The binder covers a surface of loops and helices on bacterial General stress protein 69, where lysines, an arginine and acidic side chains lie among histidines, serines and amides. It is a 74-residue minibinder that meets this surface with two helices.

Target sequence: MIDLASQPLGFGAFKIGRNQKIKYPTAYDLPSEAESARLLNAVLDLGIGYIDTAPAYGLSEERIGQGISHRRQEYILSTKVGEQFIDGESHYDFSAPSINASLDRSLALLQTDYLDIVLIHSSANDVEVLQQTDVVEVLQQRKAKGDIGAIGLSGKTIEAATLSLEWADLLMVEYHLEDRSHEPVILEASKRGMPVVVKKGLSAGHLSPREAIRFLFSNPYVTSLVVGSLNLEHLQQNLTLARQLGEETCLPKKPAYPSPERSPWDQDDPTCT

Starting binder sequence: MTTEEKIQTVKNASETVLAPKTAVKARVKYLEKTGGDKKLIIDLDQIAADYYEILDELSRILYTLENQLERENQ

Modelled complex:
């Protein structure tokens, strides 16, 4: 099993499977199947060993299976359950039959019998999903059966992330300078030895991509950042920077607990030489 | 235009997009806390996601300009 801590950067496979549609019909051309396969193989050749996808990403799972399933031992494979993207719309279903069917379909499309990570893919009602559906229990059963290595939440609310500290193997959270609301749960996850993966980390408004990555890895409790660039030069640069910063933050830290007005990692940057 | 001026221009454009994204996200949170219409919440959440994608495209442009500036300073 590939250790997630050894993979500070993951490839988010949204753009190989789904146009970022604002309206219908789609304004973008997706990469072709052949272009996607070349990109996915190049991503692995760069040394990125963490691939994140979801049923909600259109053709993404199918393209990963077609393009790199022959290299399955070279990457940690993460997908999601609960959301599907059908005919240009998102559909949510967290019932046990739907979650099991979703996992079986993902295994078939990804051309594998094993998922390293499965995340609950939820929207604003993520607390309700956790409390009123069987989704966590279904994932626990599939993990116990050996189909899944780790389970977690890719949700929206701090409340759902906090509830998930009791059952999840890892969390995927939105985190960047313009939305630091998850910092308390990131800290608590770290105290429990729970990996934290950041999504949407480059959406920091005034920060360049390099500045955004430096901010993220100034928090020593962030395990990995998932990025969805189709630009291999940018992916290589992101990987190099993330690896460098990961090595710099591995030294012991003695953070002061923050006041309500401050982040603890802002005060600890000088201590991470 | 210098590369530094181009970078600032794109950062200003990003700031223009960030304000409406933040406003829509705040409105979604308000509706969630007050039991607002679920369809409206989903629709506004999609608008916020669309703003995120615009910011992501601007971020790619910034990356290219940042690399250019680094090369000019070598």
């Amino acid at each position: 099993m590939i250790d997630l801590a050894s993979q500070p950067l993951g490839f988010g496979a949204f753009k190989i499977g789904r146009n970022q549609k604002i309206k219908y019909p789609t304004a973008y051309d997706l990469p072709s199947e052949a272009e996607s396969a070349r990109l996915l193989n190049a991503v692995l050749d760069l040394g990125i060993g963490y691939i994140d996808t979801a049923p909600a990403y259109g053709l993404s799972e199918e393209r990963i299976g077609q393009g790199i399933s022959h290299r399955r031992q070279e990457y940690i494979l993460s997908t999601k359950v609960g959301e599907q993207f059908i005919d240009g719309e998102s559909h949510y279903d967290f019932s046990a039959p739907s979650i099991n069917a979703s996992l079986d379909r993902s295994l078939a499309l990804l051309q594998t019998d094993y998922l390293d990570i499965v995340l609950i893919h939820s929207s604003a009602n993520d607390v309700e999903v956790l409390q009123q559906t069987d989704v966590v229990e279904v994932l626990q059963q599939r993990k116990a059966k050996g189909d899944i290595g780790a389970i977690g939440l890719s949700g929206k609310t701090i409340e759902a992330a906090t509830l998930s500290l009791e059952w999840a193997d890892l969390l995927m959270v939105e985190y960047h300078l313009e939305d630091r609301s998850h910092e308390p749960v990131i800290l608590e996850a770290s105290k429990r030895g729970m990996p934290v993966v950041v999504k949407k980390g480059l959406s920091a408004g005034h920060l360049s991509p390099r500045e955004a990555i430096r901010f993220l890895f100034s928090n020593p409790y962030v395990t990995s950042l998932v990025v969805g660039s189709l630009n291999l030069e940018h992916l290589q640069q992101n990987l190099t920077l993330a690896r460098q910063l990961g090595e710099e933050t591995c030294l012991p830290k003695k953070p002061a607990y923050p006041s309500p007005e401050r982040s603890p990692w802002d005060q600890d940057d000088p201590t991470c030489t | 235009m210098t590369t530094e001026e181009k970078i600032q221009t794109v950062k200003n454009a990003s700031e223009t997009v960030l304000a409406p994204k933040t406003a829509v996200k705040a409105r979604v949170k308000y509706l969630e806390k007050t039991g607002g219409d679920k369809k409206l919440i989903i629709d506004l959440d999609q608008i916020a996601a669309d703003y995120y994608e615009i910011l992501d495209e601007l971020s790619r442009i910034l990356y290219t300009l940042e690399n250019q500036l680094e090369r000019e300073n070598q």

Every structure and binding effect described here is computed, not measured. Each mutant is built on and compared with the baseline, meaning the best design so far.

## Mutant 1: positions 59 and 64

The binder takes tryptophan in place of Ser59 and aspartate in place of Thr64. The serine only grazes target Leu202 and Pro209, as the threonine does His234. Per the model, the pair probably lowers affinity. No reliable bound structure emerges, so contacts cannot explain the loss.

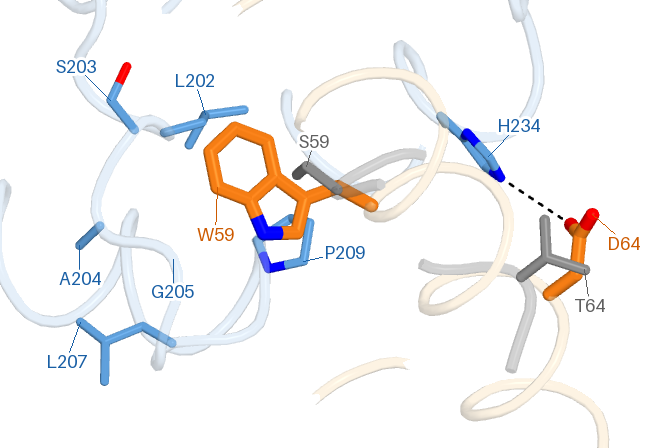
Trp59 and Asp64 near target Leu202, Pro209 and His234, with old side chains gray, new ones orange and target residues blue. These views use one predicted model apiece and draw its polar contacts as dashes; the text follows the consensus of the predictions, so the two can differ.

## Mutant 2: positions 14 and 63

Isoleucine goes in place of Ser14, which rests on target Gly205, and aspartate in place of Tyr63. The tyrosine lies against target Pro209, Arg210, His234, Gln237 and Asn238, hydrogen bonding to the last. With these changes, predicted binding suffers. The binder's placement is uncertain, and neither change can be blamed alone.

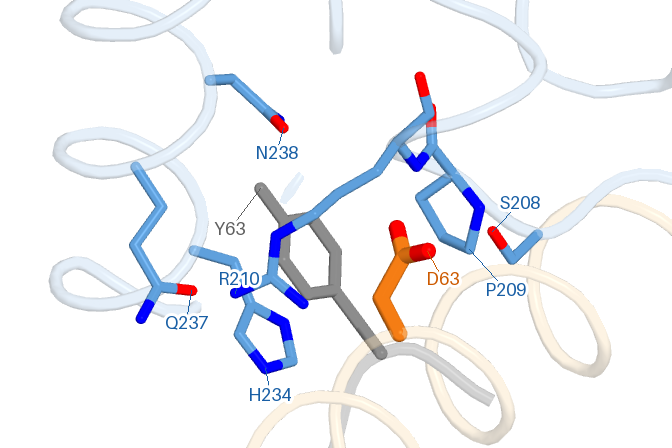
Aspartate in place of Tyr63, overlaid on the baseline's pose, near target Pro209, His234 and Asn238.

## Mutant 3: position 63

Arginine in place of Tyr63 exchanges the ring beside target Pro209 and Asn238 for a flexible, positive side chain. This binder is a weaker predicted hit than the baseline. It cannot be placed with confidence, though repulsion from target Arg210 is a possible cause.

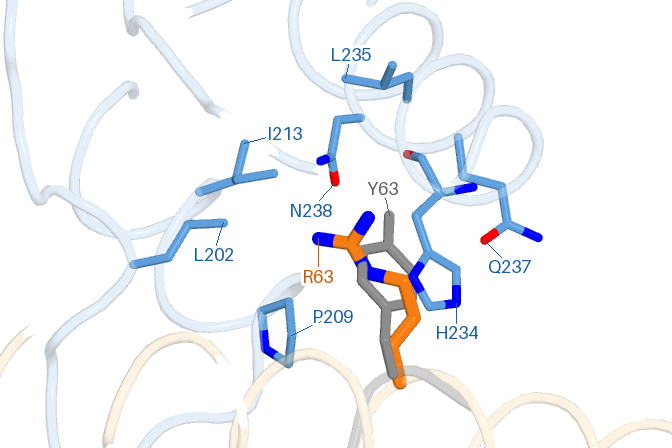
Arginine in place of Tyr63, overlaid on the baseline's pose, near target Pro209, Ile213 and Asn238.

## Mutant 4: positions 32 and 70

Glutamine goes in place of Glu32, which touches target Ala124, and arginine in place of Glu70, which forms a salt bridge with target Arg210. The model suggests that affinity probably stays about the same.

Gln32 hydrogen bonds to the backbone of Ala124, while Arg70 rests against the like-charged Arg210. A gain may offset a loss, and neither change is kept.

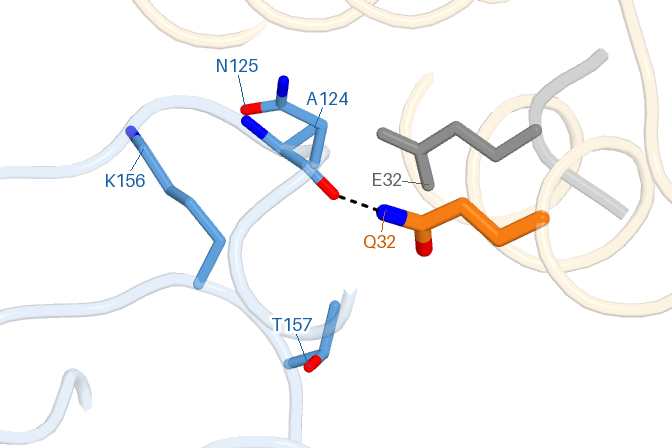
Glutamine in place of Glu32, near target Ala124 and Asn125.

## Mutant 5: position 63

Phenylalanine in place of Tyr63 keeps the ring but drops the hydroxyl from a residue that hydrogen bonds to target Asn238. Computed binding suffers. There is no dependable structure to inspect, but the isolated change suggests that the hydroxyl contributes to tyrosine's fit.

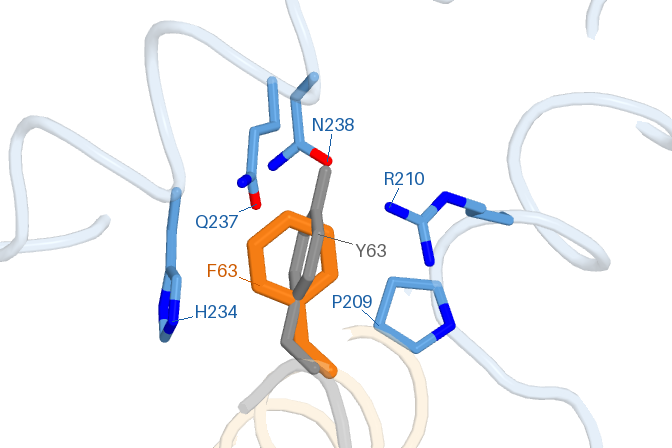
Phenylalanine in place of Tyr63, near target Pro209, Gln237 and Asn238.

## Mutant 6: position 49

Aspartate goes in place of Ala49, which has no lasting contact with the target. The resulting binder is a far stronger predicted hit and becomes the baseline.

Asp49 forms salt bridges with target Lys156 and Lys200, and binder Asp45 now touches target Ala124. The likely reason for the gain is charge pairing, since a carboxylate can engage lysines that alanine's methyl group cannot.

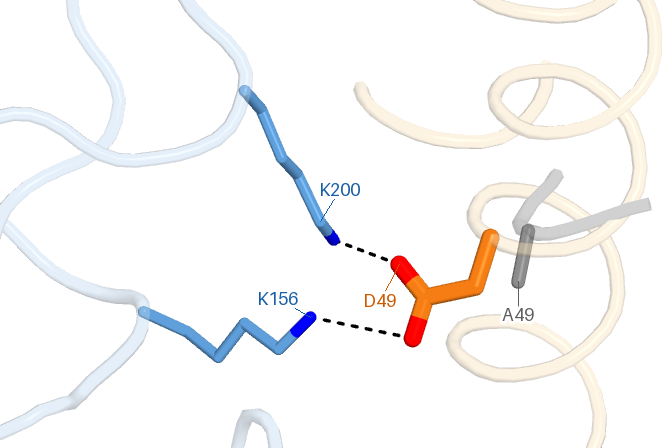
Aspartate in place of Ala49, with target Lys156 and Lys200.

## Mutant 7: positions 62 and 71

Valine goes in place of Leu62, which lies on target Ser208 and Pro209, and methionine in place of Arg71, which has no steady partner. Per the model, these changes probably make little difference to affinity, so the baseline stands.

Val62 keeps leucine's partners and Met71 finds none, which may explain the tie.

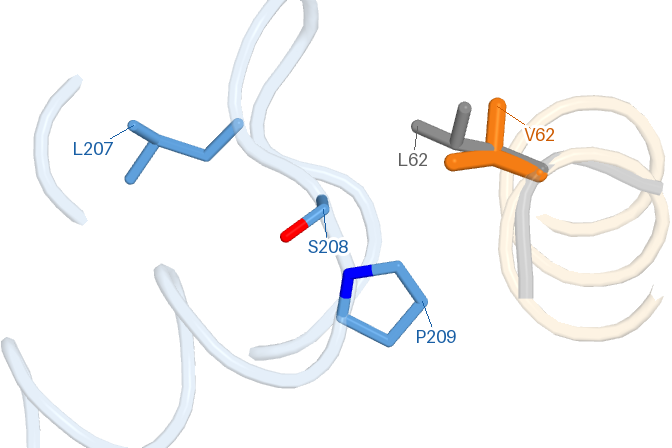
Valine in place of Leu62, beside target Leu207, Ser208 and Pro209.

## Mutant 8: position 63

Leucine in place of Tyr63 puts a smaller, nonpolar side chain where the ring reaches from target Pro209 to Asn238. Modelled binding suffers badly.

Leu63 touches only target His234 and Gln237. Losing the Asn238 hydrogen bond together with much of the packing plausibly accounts for the drop.

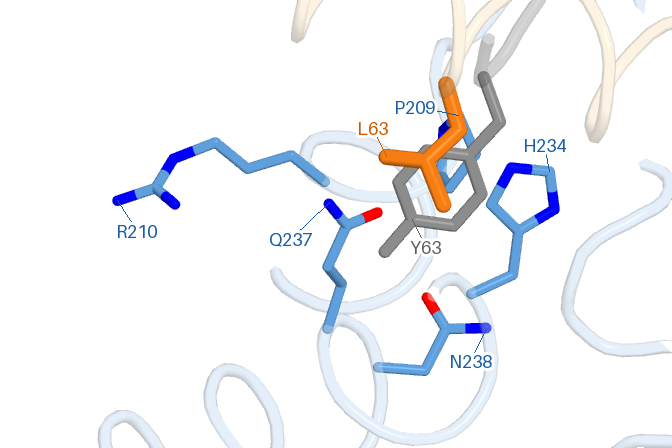
Leucine in place of Tyr63, near target Pro209, His234 and Gln237.

## Mutant 9: positions 52 and 63

Serine goes in place of Tyr52, which leans on target Lys200 and Ser203, and tryptophan in place of Tyr63, the partner of target Asn238. This binder is predicted to be a hit comparable to the baseline and is not carried forward.

Ser52 still touches Lys200, and its backbone hydrogen bonds to Ser203. Trp63 retains tyrosine's packing partners without the hydrogen bond. Its larger ring may compensate, or Ser52 may mask a cost.

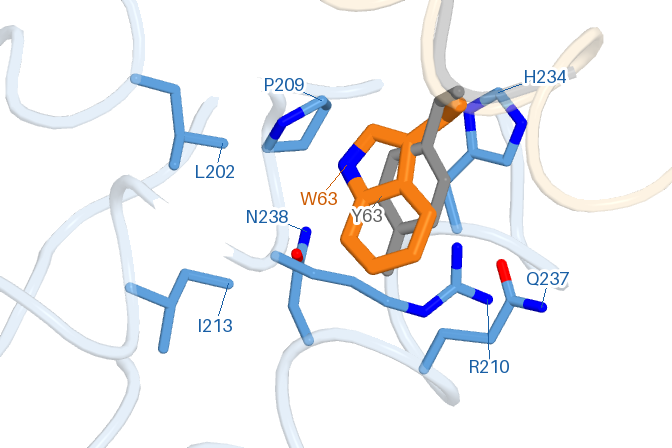
Tryptophan in place of Tyr63, near target Pro209, Arg210 and Asn238.

## Mutant 10: positions 60 and 63

Glutamate goes in place of Arg60, which just brushes target His234, and glutamine in place of Tyr63, in its site beside target Pro209 and Asn238. According to the model, the pair probably boosts affinity greatly, and both changes join Asp49 in the baseline.

Glu60 hydrogen bonds to target Ser229 and His234. Gln63 rests against Pro209 and His234 and hydrogen bonds to target Gln237 and Asn238. This polar network seems to outweigh a lost bond between binder Asn67 and target Arg210, although the credit cannot be divided between the changes.

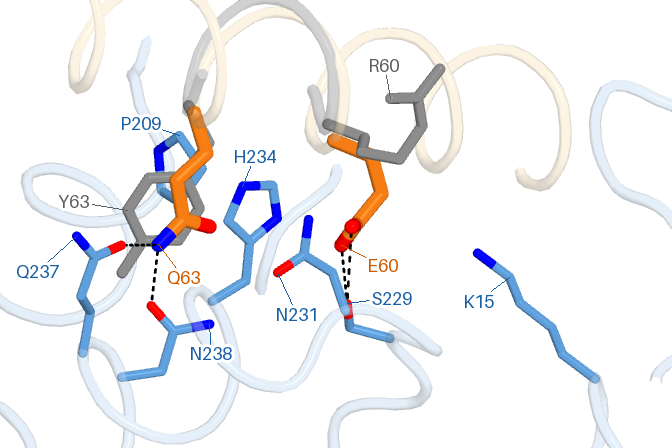
Glutamate in place of Arg60 and glutamine in place of Tyr63, with target Ser229, His234, Gln237 and Asn238.

## Mutant 11: positions 63 and 67

Glutamate goes in place of both Gln63 and Asn67, amides that each hydrogen bond to target Gln237. With these changes, predicted binding declines.

Glu63 keeps the bond to target Asn238, but neither new residue hydrogen bonds to Gln237, and Glu67 sits close to target Glu233. The lost bonds and repulsion between acids could both contribute.

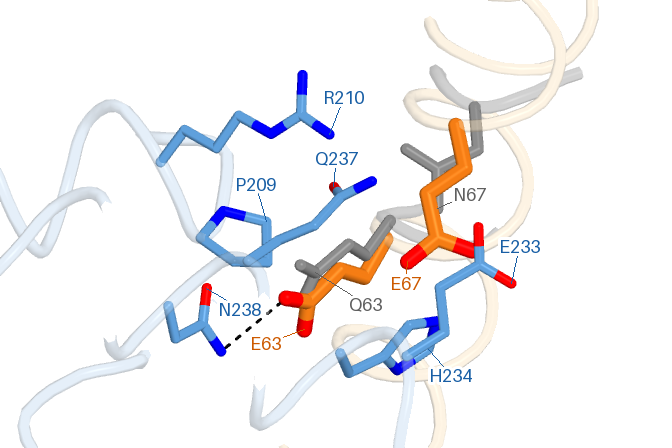
Glutamates in place of Gln63 and Asn67, near target Glu233, Gln237 and Asn238.

## Mutant 12: position 50

Threonine goes in place of Asp50, which makes no consistent target contact. The binder is a comparable hit in the prediction, and the baseline stays.

Thr50 touches target Lys23, but that contact apparently adds little.

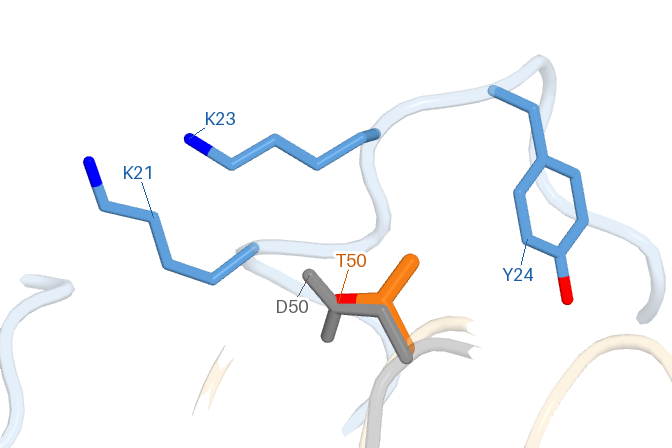
Threonine in place of Asp50, near target Lys21, Lys23 and Tyr24.

## Mutant 13: positions 63 and 71

Tryptophan goes in place of Gln63, which bonds to target Gln237 and Asn238, and glutamate in place of Arg71, which in this baseline forms a salt bridge with target Glu233. Per the model, the pair probably lowers affinity sharply.

Trp63 packs broadly but lacks glutamine's hydrogen bonds, and Glu71 has no steady partner. The extra bulk seems unable to repay these polar losses, though neither change is tested alone.

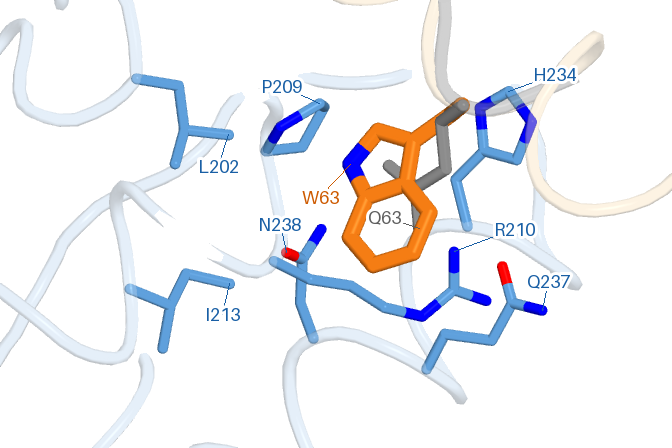
Tryptophan in place of Gln63, near target Pro209, Gln237 and Asn238.

## Mutant 14: positions 52 and 62

Serine goes in place of Tyr52, which contacts target Lys200 and Ser203, and tryptophan in place of Leu62, which contacts target Ser208 and Pro209. Computed binding improves, and both changes enter the baseline.

Ser52 again touches Lys200 and bonds through its backbone to Ser203. Trp62 keeps leucine's partners and also reaches target Leu207. Wider coverage of this loop may help, but the gain belongs to the pair.

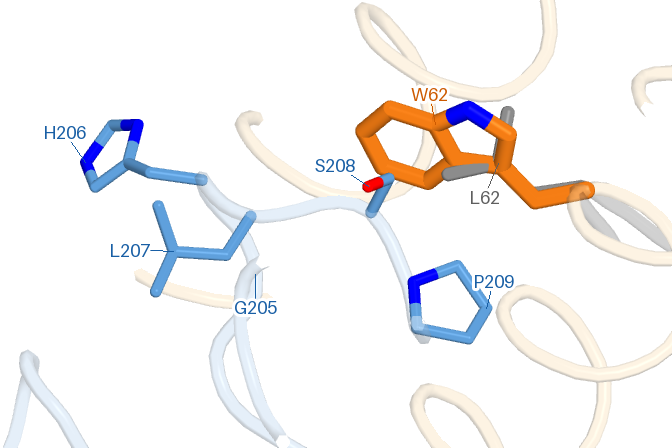
Tryptophan in place of Leu62, beside target Leu207, Ser208 and Pro209.

## Mutant 15: positions 42 and 63

Leucine goes in place of Ile42, which sits against target Tyr92 and Ser123, and tryptophan in place of Gln63, the partner of target Gln237 and Asn238. This binder is a weaker predicted hit than the baseline.

Leu42 only skims target Ser123 and Asn125, and binder Asp45 loses its hydrogen bond to Ser123. Trp63 bonds to Asn238 but not to Gln237. Either site could be responsible.

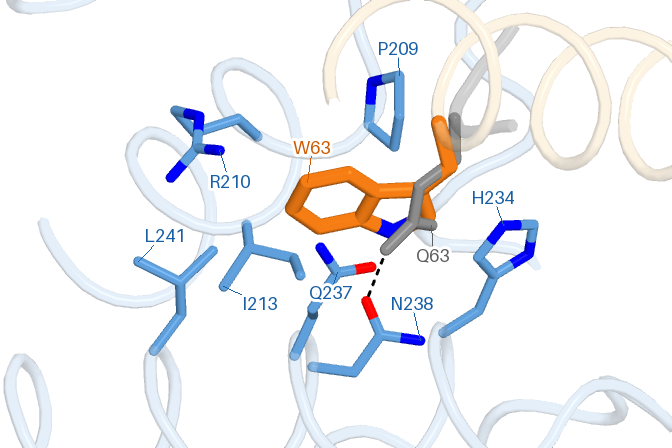
Tryptophan in place of Gln63, near target Gln237, Asn238 and Leu241.

## The resulting design

Mutant 14 is the best overall, with predicted binding far better than that of the starting binder. It carries Asp49, Ser52, Glu60, Trp62 and Gln63.

Final binder sequence: MTTEEKIQTVKNASETVLAPKTAVKARVKYLEKTGGDKKLIIDLDQIADDYSEILDELSEIWQTLENQLERENQ

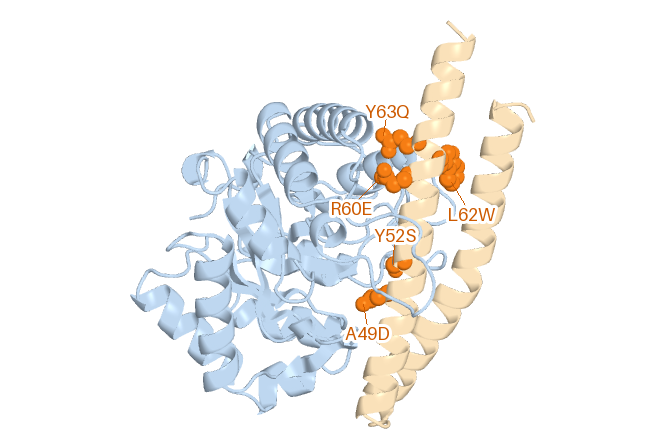
The whole final complex, with the target pale blue, the binder pale orange and side chains that differ from the start as orange spheres.

## What the target wants from a binder

The predictions favor acids along the binder's second helix, facing the target's basic residues. The clearest case is Asp49, paired with target Lys156 and Lys200. In the final model, binder Asp45 also pairs with Lys156, Asp56 and Glu57 with target Lys15, and Glu66 and Glu70 with target Arg210. Binder Lys21, Lys25 and Lys38 meet target acids, though no mutant tests them.

Around target Ser229, His234, Gln237 and Asn238, the favored combination is glutamate at binder position 60 with a neutral amide, glutamine, at 63. A small serine at 52 together with a broad aromatic side chain at 62 brings a further predicted gain, while position 50 appears tolerant.

The predictions argue against arginine, phenylalanine or leucine at 63, each of which falls short of tyrosine. Acids there also fare poorly, and tryptophan at best ties, though these appear only alongside other changes. With the same caution, the predictions favor keeping Ile42 and avoiding acids at 67 and 71, near target Glu233.